# Designing a minibinder against the ascorbate-specific EIIA component

A histidine on a loop, with aromatic and aliphatic side chains for company, marked our site on the target, the ascorbate-specific PTS system EIIA component from Gammaproteobacteria. Every structure and outcome here was computed, and none was tested at the bench.

The target sequence was: MITEKHVALNIATDSPQDAICQVGQLMVNNGLVEPSYIEGMLHIYEEFGPYWVLTHGLAMPHARPEDGAIESGFVIMTLEQPLNFGHEEHDPVSIVIGMSATDQNKHIENIQQLTQVLNNKQKINMIMQAKEYPEVIEIMNR

The starting binder, 71 residues long, was: MSRKLRELPAFTAISFLGQLARESGSKEVLESIKDFFKELKSEKDKEIAKRIIKYFAPDEYDEIIKAIESQ

Co-folded model of the target and the binder:
Amino acid sequence: MITEKHVALNIATDSPQDAICQVGQLMVNNGLVEPSYIEGMLHIYEEFGPYWVLTHGLAMPHARPEDGAIESGFVIMTLEQPLNFGHEEHDPVSIVIGMSATDQNKHIENIQQLTQVLNNKQKINMIMQAKEYPEVIEIMNR
Amino acid sequence: MSRKLRELPAFTAISFLGQLARESGSKEVLESIKDFFKELKSEKDKEIAKRIIKYFAPDEYDEIIKAIESQ
């Protein structure tokens, strides 16, 4: 279950790399990852491209556990301005969900919860427009 | 478990399953990776997916690729 600390709304960002750094810092601040995990996510973005832009408006950056994962979990960041990651079909992105995985059962539970949101355009739109974290928490926990 | 994972785009599912496979070598996880790999339509996408699998599960890479190519 996510809490206020896991949510950052209407974040200004200049580039995909900046968005990855900011969502990664939110993960660091929550004790999910070490700072080196941010470098891992940047490397993956540059090496493999925008494959983690999963559906219209939503990206899910991640890296390997050895890049610095401390705890399994995720954080949710919404962007003030939509951002192009370079995905031919799903750009622009307004929601960035940072993922860390160290425990396989918890990781699967997090994926299952996120899948409920990913398959629901109404929930995605509500998260994009949320102004306060309780709105996001309610949508994620339904 | 594998049913829920099939709702994700194939590239992301492959990276998560590769990460899980490095821990256990589960037959269920390997079958799920094979199923997602078959959903990829282009040789470019398949090549990217193989590189992702090797990046996330280097020790299991040869076993995973052998399983994918045997079908």

That histidine was the target's His62, and the binder met it with Ser15 and Phe16 from helix 1 and Phe56 from helix 3. Each mutant was made from the running best and compared with it.

1. Checked in silico, Q19I/I48L looked like an upgrade. On binder helix 1, Ile19 kept the glutamine's contact with target Pro65 and added Asp103. On helix 3, Leu48 reached target Phe48, where isoleucine had found no steady partner. Better packing may have helped, though neither swap could be credited alone. Both were carried forward.

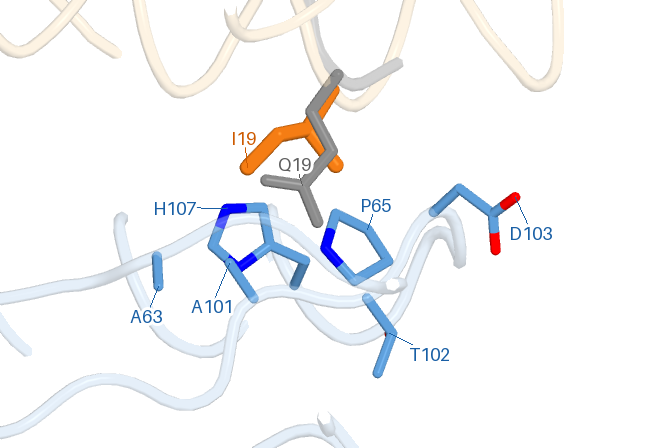
Q19I is shown near target Pro65, Asp103 and His107, with the old side chain gray, the new one orange and target residues blue. These views use one predicted model apiece and draw its polar contacts as dashes; the text counts only contacts that most of the models share.

2. The F11E swap enhanced predicted affinity for the target. Like the phenylalanine before it, this helix 1 glutamate lay against target Tyr51, while binder Phe16 gained contact with target Ala101 and a backbone hydrogen bond to His107. Position 11 apparently did not need an aromatic ring. This mutant became the running best.

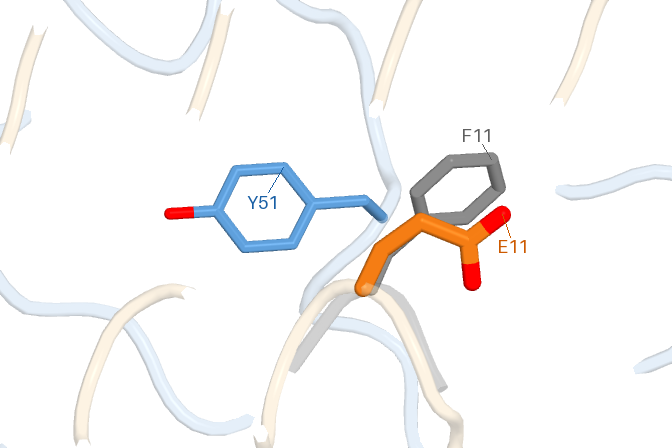
F11E is shown beside target Tyr51.

3. The consequence of M1L/K4L was weakened binding in the model. In the binder's opening loop, position 1 still only grazed target Ile108, and position 4 traded Ile108 for Ile111 while keeping Gln112. Binder Leu5 lost both target isoleucines, so the new leucines may have rearranged the nonpolar packing without improving it. The pair was dropped.

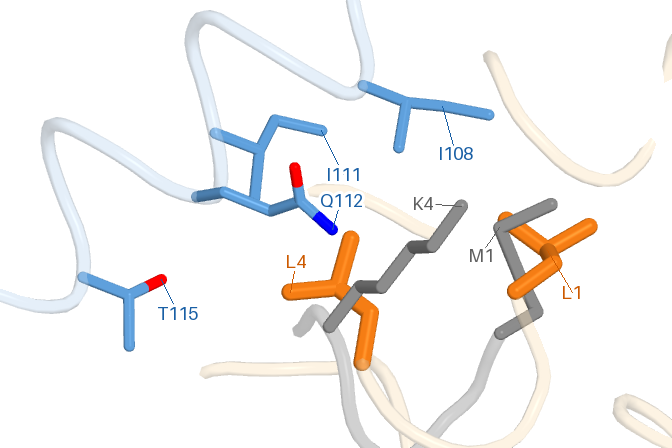
M1L/K4L is shown with target Ile108, Ile111, Gln112 and Thr115.

4. Where L5F was made, predicted affinity was preserved. Binder Leu5 had touched target Ile108 and Ile111, whereas phenylalanine touched only Ile111. The larger ring seemed to offer no advantage, and the running best stood.

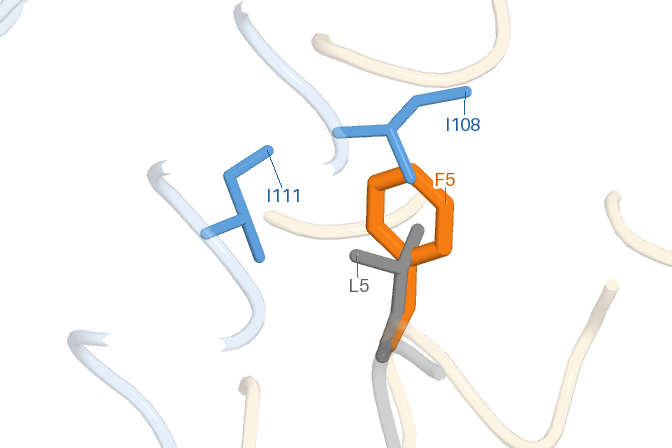
L5F is shown with target Ile108 and Ile111.

5. Checked computationally, I52Y looked like a large downgrade. Ile52 on binder helix 3 had rested against target Phe48 and Tyr51. Tyrosine kept Phe48, left Tyr51, reached Ile44 and hydrogen-bonded to His62, and the binder shifted. The ring was probably too bulky for the earlier fit, and it was not kept.

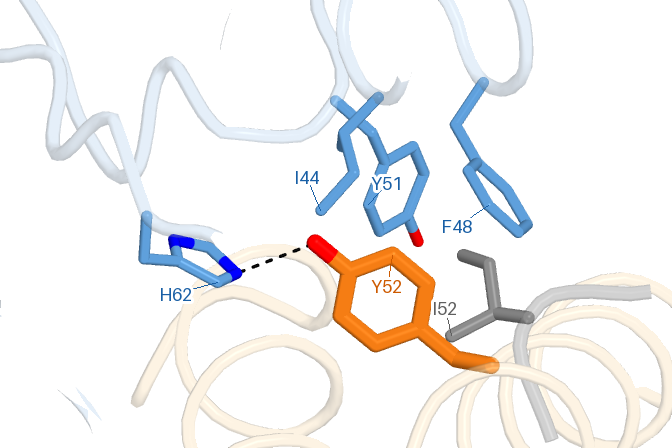
I52Y is shown among target Ile44, Phe48, Tyr51 and His62.

6. The M1S/L5Q swaps enhanced modelled affinity. Binder Met1 had brushed target Ile108, and Leu5 had lain against Ile108 and Ile111, but neither polar replacement held a steady contact. The binder settled into a new pose, its Glu11 now meeting target Leu54 and hydrogen-bonding to His87. Releasing the opening loop may have let helix 1 seat better. Both swaps joined the running best.

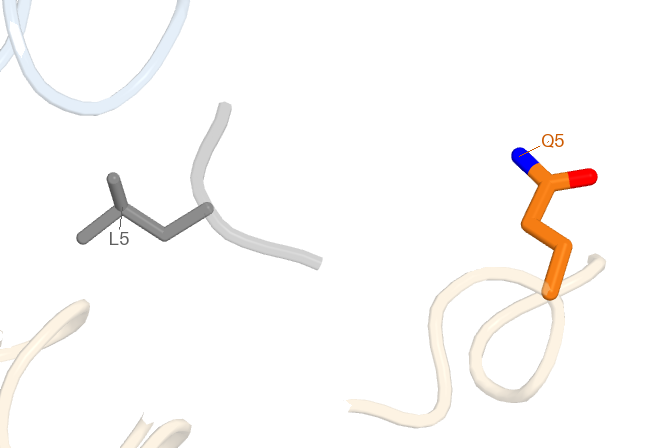
L5Q is shown with the old binder laid onto the new pose and no target residue near enough to draw.

7. The predicted consequence of Y55R was greatly weakened binding. Tyr55 on binder helix 3 had nestled among target His43, Ile44, Phe48 and Arg64. The mutant could not be placed reliably, so its contacts were unknown. Losing the ring and bringing a positive charge toward target Arg64 were plausible costs, and tyrosine stayed.

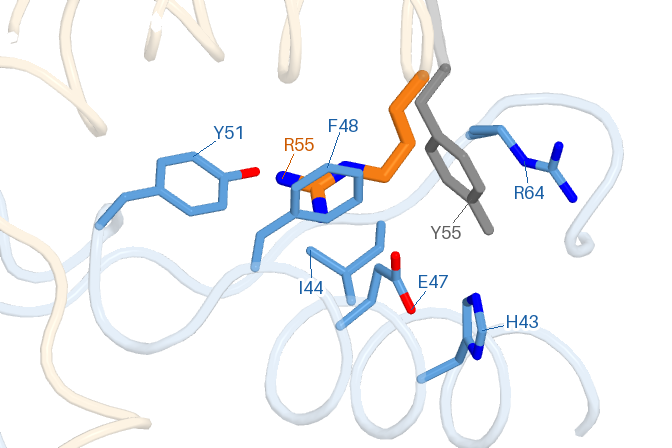
Y55R is laid onto the earlier design's pose, near target His43, Ile44, Phe48 and Arg64.

8. Where E11K/R22G was made, computed affinity fell sharply. Binder Glu11 had touched target Tyr51, Leu54 and His90 and hydrogen-bonded to His87; lysine merely skimmed Tyr51 and Glu88. Glycine, in the loop after helix 1, gave up the arginine's contact with target Pro65 and its salt bridge to Glu66. Either loss could have mattered, and neither swap was kept.

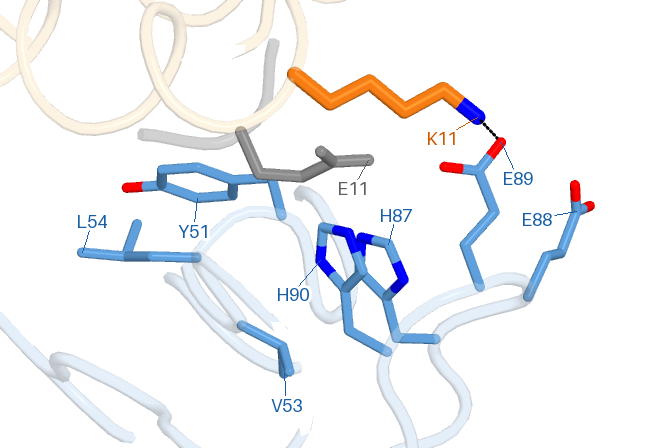
E11K is shown with target Tyr51, Leu54, His87, Glu88 and His90.

9. In silico, S15D/E23D looked like a major downgrade. Binder Ser15 had sat lightly against target Tyr51, Trp52, Leu54, Met60 and His62. Aspartate pressed closer and hydrogen-bonded to His62, perhaps at the price of burying a charge. Binder position 23 left target His107 for Gln104 and came near Asp103, whose like charge may have repelled it. The running best was unchanged.

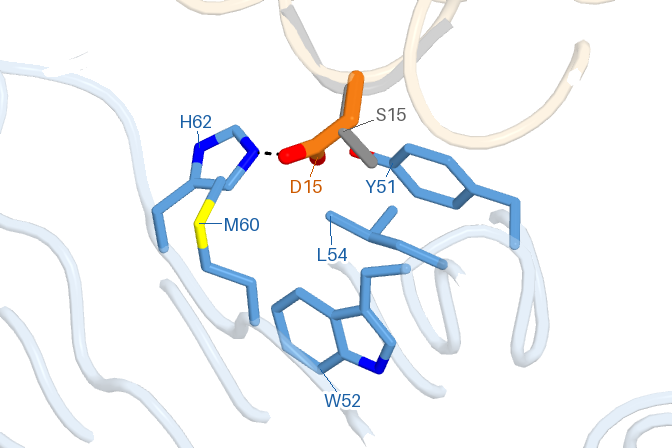
S15D is shown among target Tyr51, Trp52, Leu54, Met60 and His62.

10. The S15A swap reduced predicted affinity. Alanine settled against target Leu54, while binder Glu11 lost its contacts with target Tyr51 and Leu54 and its hydrogen bond to His87. The serine hydroxyl, for all its light touch, may have helped position helix 1. Serine was retained.

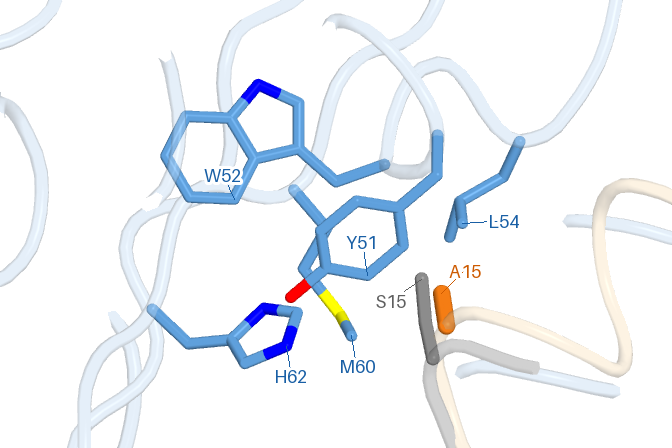
S15A is shown among target Tyr51, Trp52, Leu54, Met60 and His62.

11. The modelled consequence of E23R was preserved binding. The binder's loop glutamate had leaned on target His107, whereas arginine hydrogen-bonded to target Asn105 and the backbone of Asp103. The position seemed to tolerate a long side chain of either charge, but the new bonds brought no clear gain and the swap was left behind.

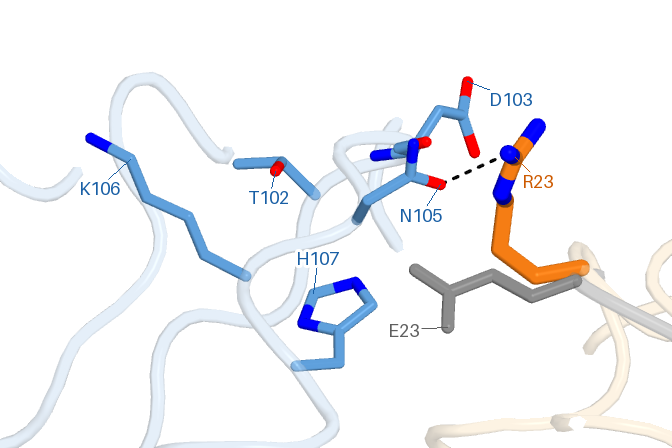
E23R is shown with target Asp103, Asn105 and His107.

12. Where L48W/R51L was made, predicted affinity dropped steeply. On binder helix 3, Trp48 made firmer contact with target Tyr51 than leucine had. Binder Leu51 still touched target Phe48 but could not replace the arginine's salt bridge to Glu47. The missing charge pair, the tryptophan's bulk or both may have been responsible, and the mutant was set aside.

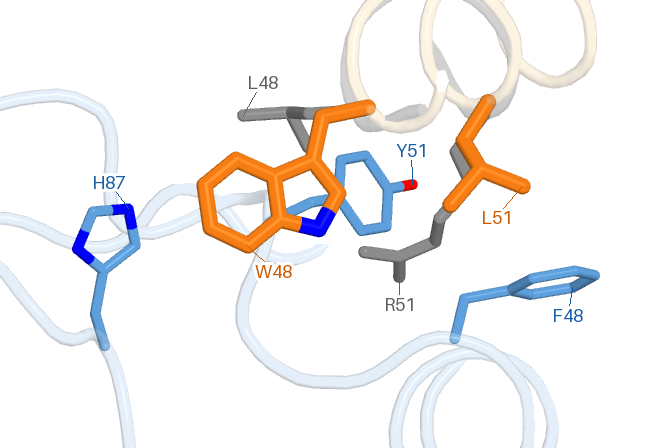
L48W/R51L is shown near target Phe48, Tyr51 and His87, with the old binder laid onto the new pose.

13. Checked in the model, L20V/F36W looked like a downgrade. Leu20 on binder helix 1 had covered target Ile108 and Ile111, while the shorter valine only brushed His107 and Ile111. Trp36 on binder helix 2 reached both isoleucines, where phenylalanine had just grazed Ile111, but this apparently did not compensate. Neither swap went forward.

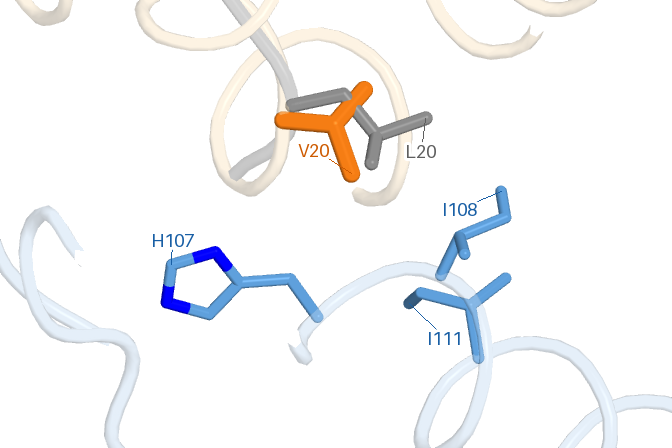
L20V is shown with target His107, Ile108 and Ile111.

14. The S15K/I52V swaps greatly reduced computed affinity. Binder Lys15 lay against target Leu54, and binder Val52 kept the isoleucine's partners, Phe48 and Tyr51. The pose shifted, however, and binder Thr12 lost its hydrogen bond to the target's Leu54 backbone. Lysine may have crowded the serine's niche, though valine could have contributed. Both were discarded.

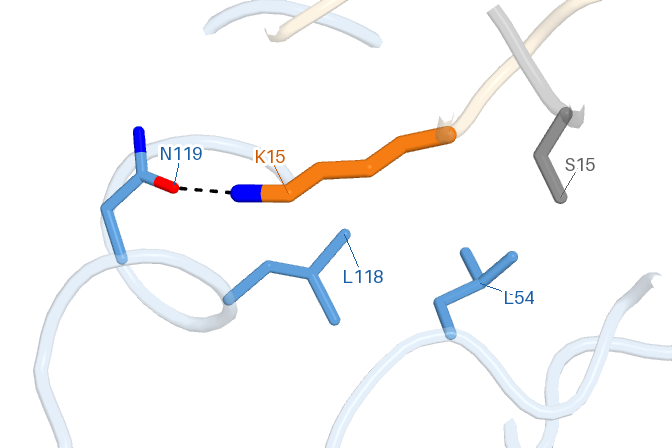
S15K is shown near target Leu54, Leu118 and Asn119, with the old binder laid onto the new pose.

15. The consequence of R22Y/E23Q was weaker predicted binding. Binder Tyr22 touched target Pro65 and Asp103 but lacked the salt bridge to Glu66. Binder Gln23 stayed on target His107 and added hydrogen bonds to the backbone of Asp103 and Gln104. These seemed a poor exchange for the charge pair, and the running best held.

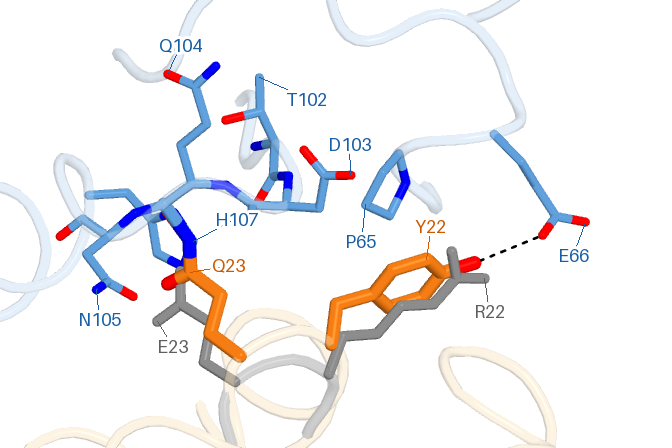
R22Y/E23Q is shown with target Pro65, Glu66, Asp103, Gln104 and His107.

16. Where R22D/E28R was made, modelled affinity fell a long way. Binder Asp22 lost target Pro65 and Glu66, as might be expected when an acid replaced a glutamate's positive partner. On binder helix 2, Arg28 lost the faint contact with target Ile108. Binder Glu11 also let go of target His87 and His90. The pair was not kept.

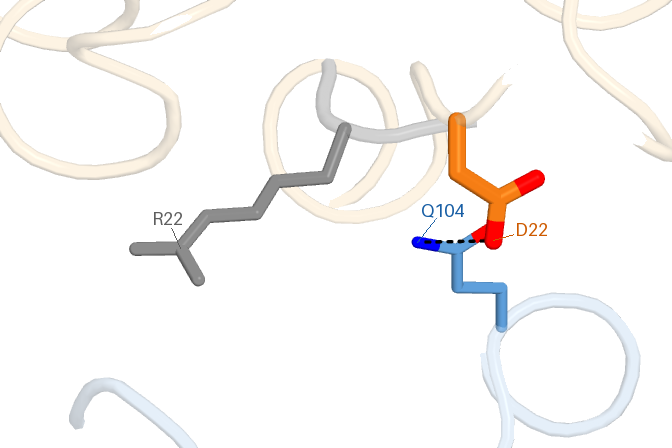
R22D is shown near target Gln104, with the old binder laid onto the new pose.

17. Checked in silico, E28M/S32R looked like a severe downgrade. Both helix 2 positions had only skimmed target Ile108, and neither new side chain found a steady partner. The binder shifted, and its Glu11 lost target Leu54 and His87, but the local contacts did not explain why. Both swaps were dropped.

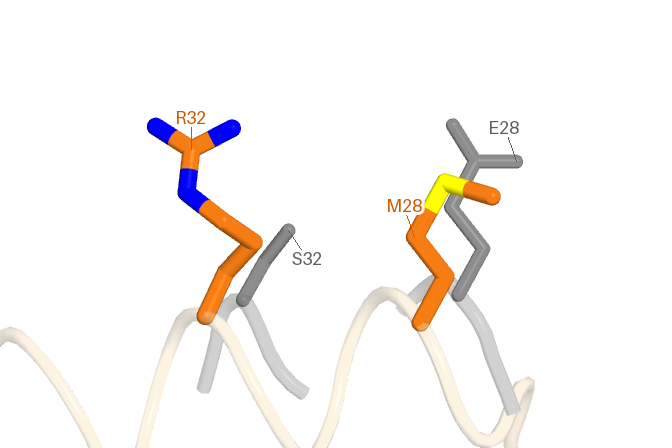
E28M/S32R is shown with the old binder laid onto the new pose and no target residue near enough to draw.

The overall best was mutant 6, which carried M1S/L5Q/F11E/Q19I/I48L. Its interface was confidently modelled, and it was predicted to bind far better than the starting design.

Its sequence was: SSRKQRELPAETAISFLGILARESGSKEVLESIKDFFKELKSEKDKELAKRIIKYFAPDEYDEIIKAIESQ

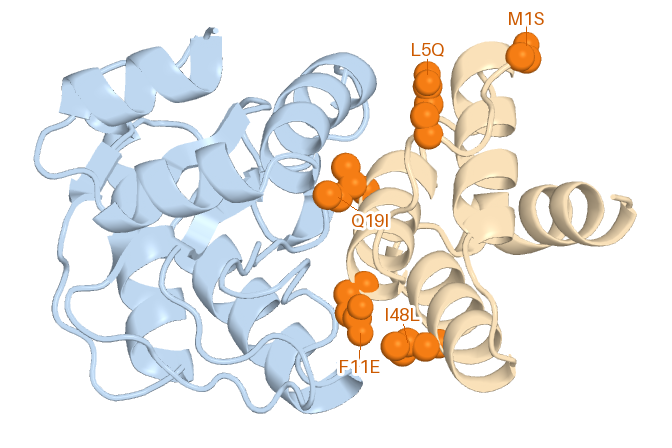
The whole final complex is shown with the target pale blue, the binder pale orange and the side chains changed from the start as orange spheres.

So what did this target want? On binder helix 1, the predictions favored glutamate at 11 beside target His87 and a small, neutral serine at 15. Nonpolar side chains completed that face: binder Phe16 against target Met60 and Ile111, Ile19 against target His62 and Met99, and Leu20 against target Ile108 and Ile111.

On helix 3, they favored the binder's aliphatic Ile52 and aromatic Tyr55 around target Phe48, alongside binder Phe56, which was never varied. They also favored binder Arg22 and Arg51, paired with target Glu66 and Glu47 respectively, and polar residues at binder positions 1 and 5, although that evidence came from double swaps.

The predictions argued against giving up those salt bridges, replacing the binder's Ser15, or placing tyrosine at 52 or arginine at 55. They also warned against prizing a new hydrogen bond when it cost an existing fit or charge pair.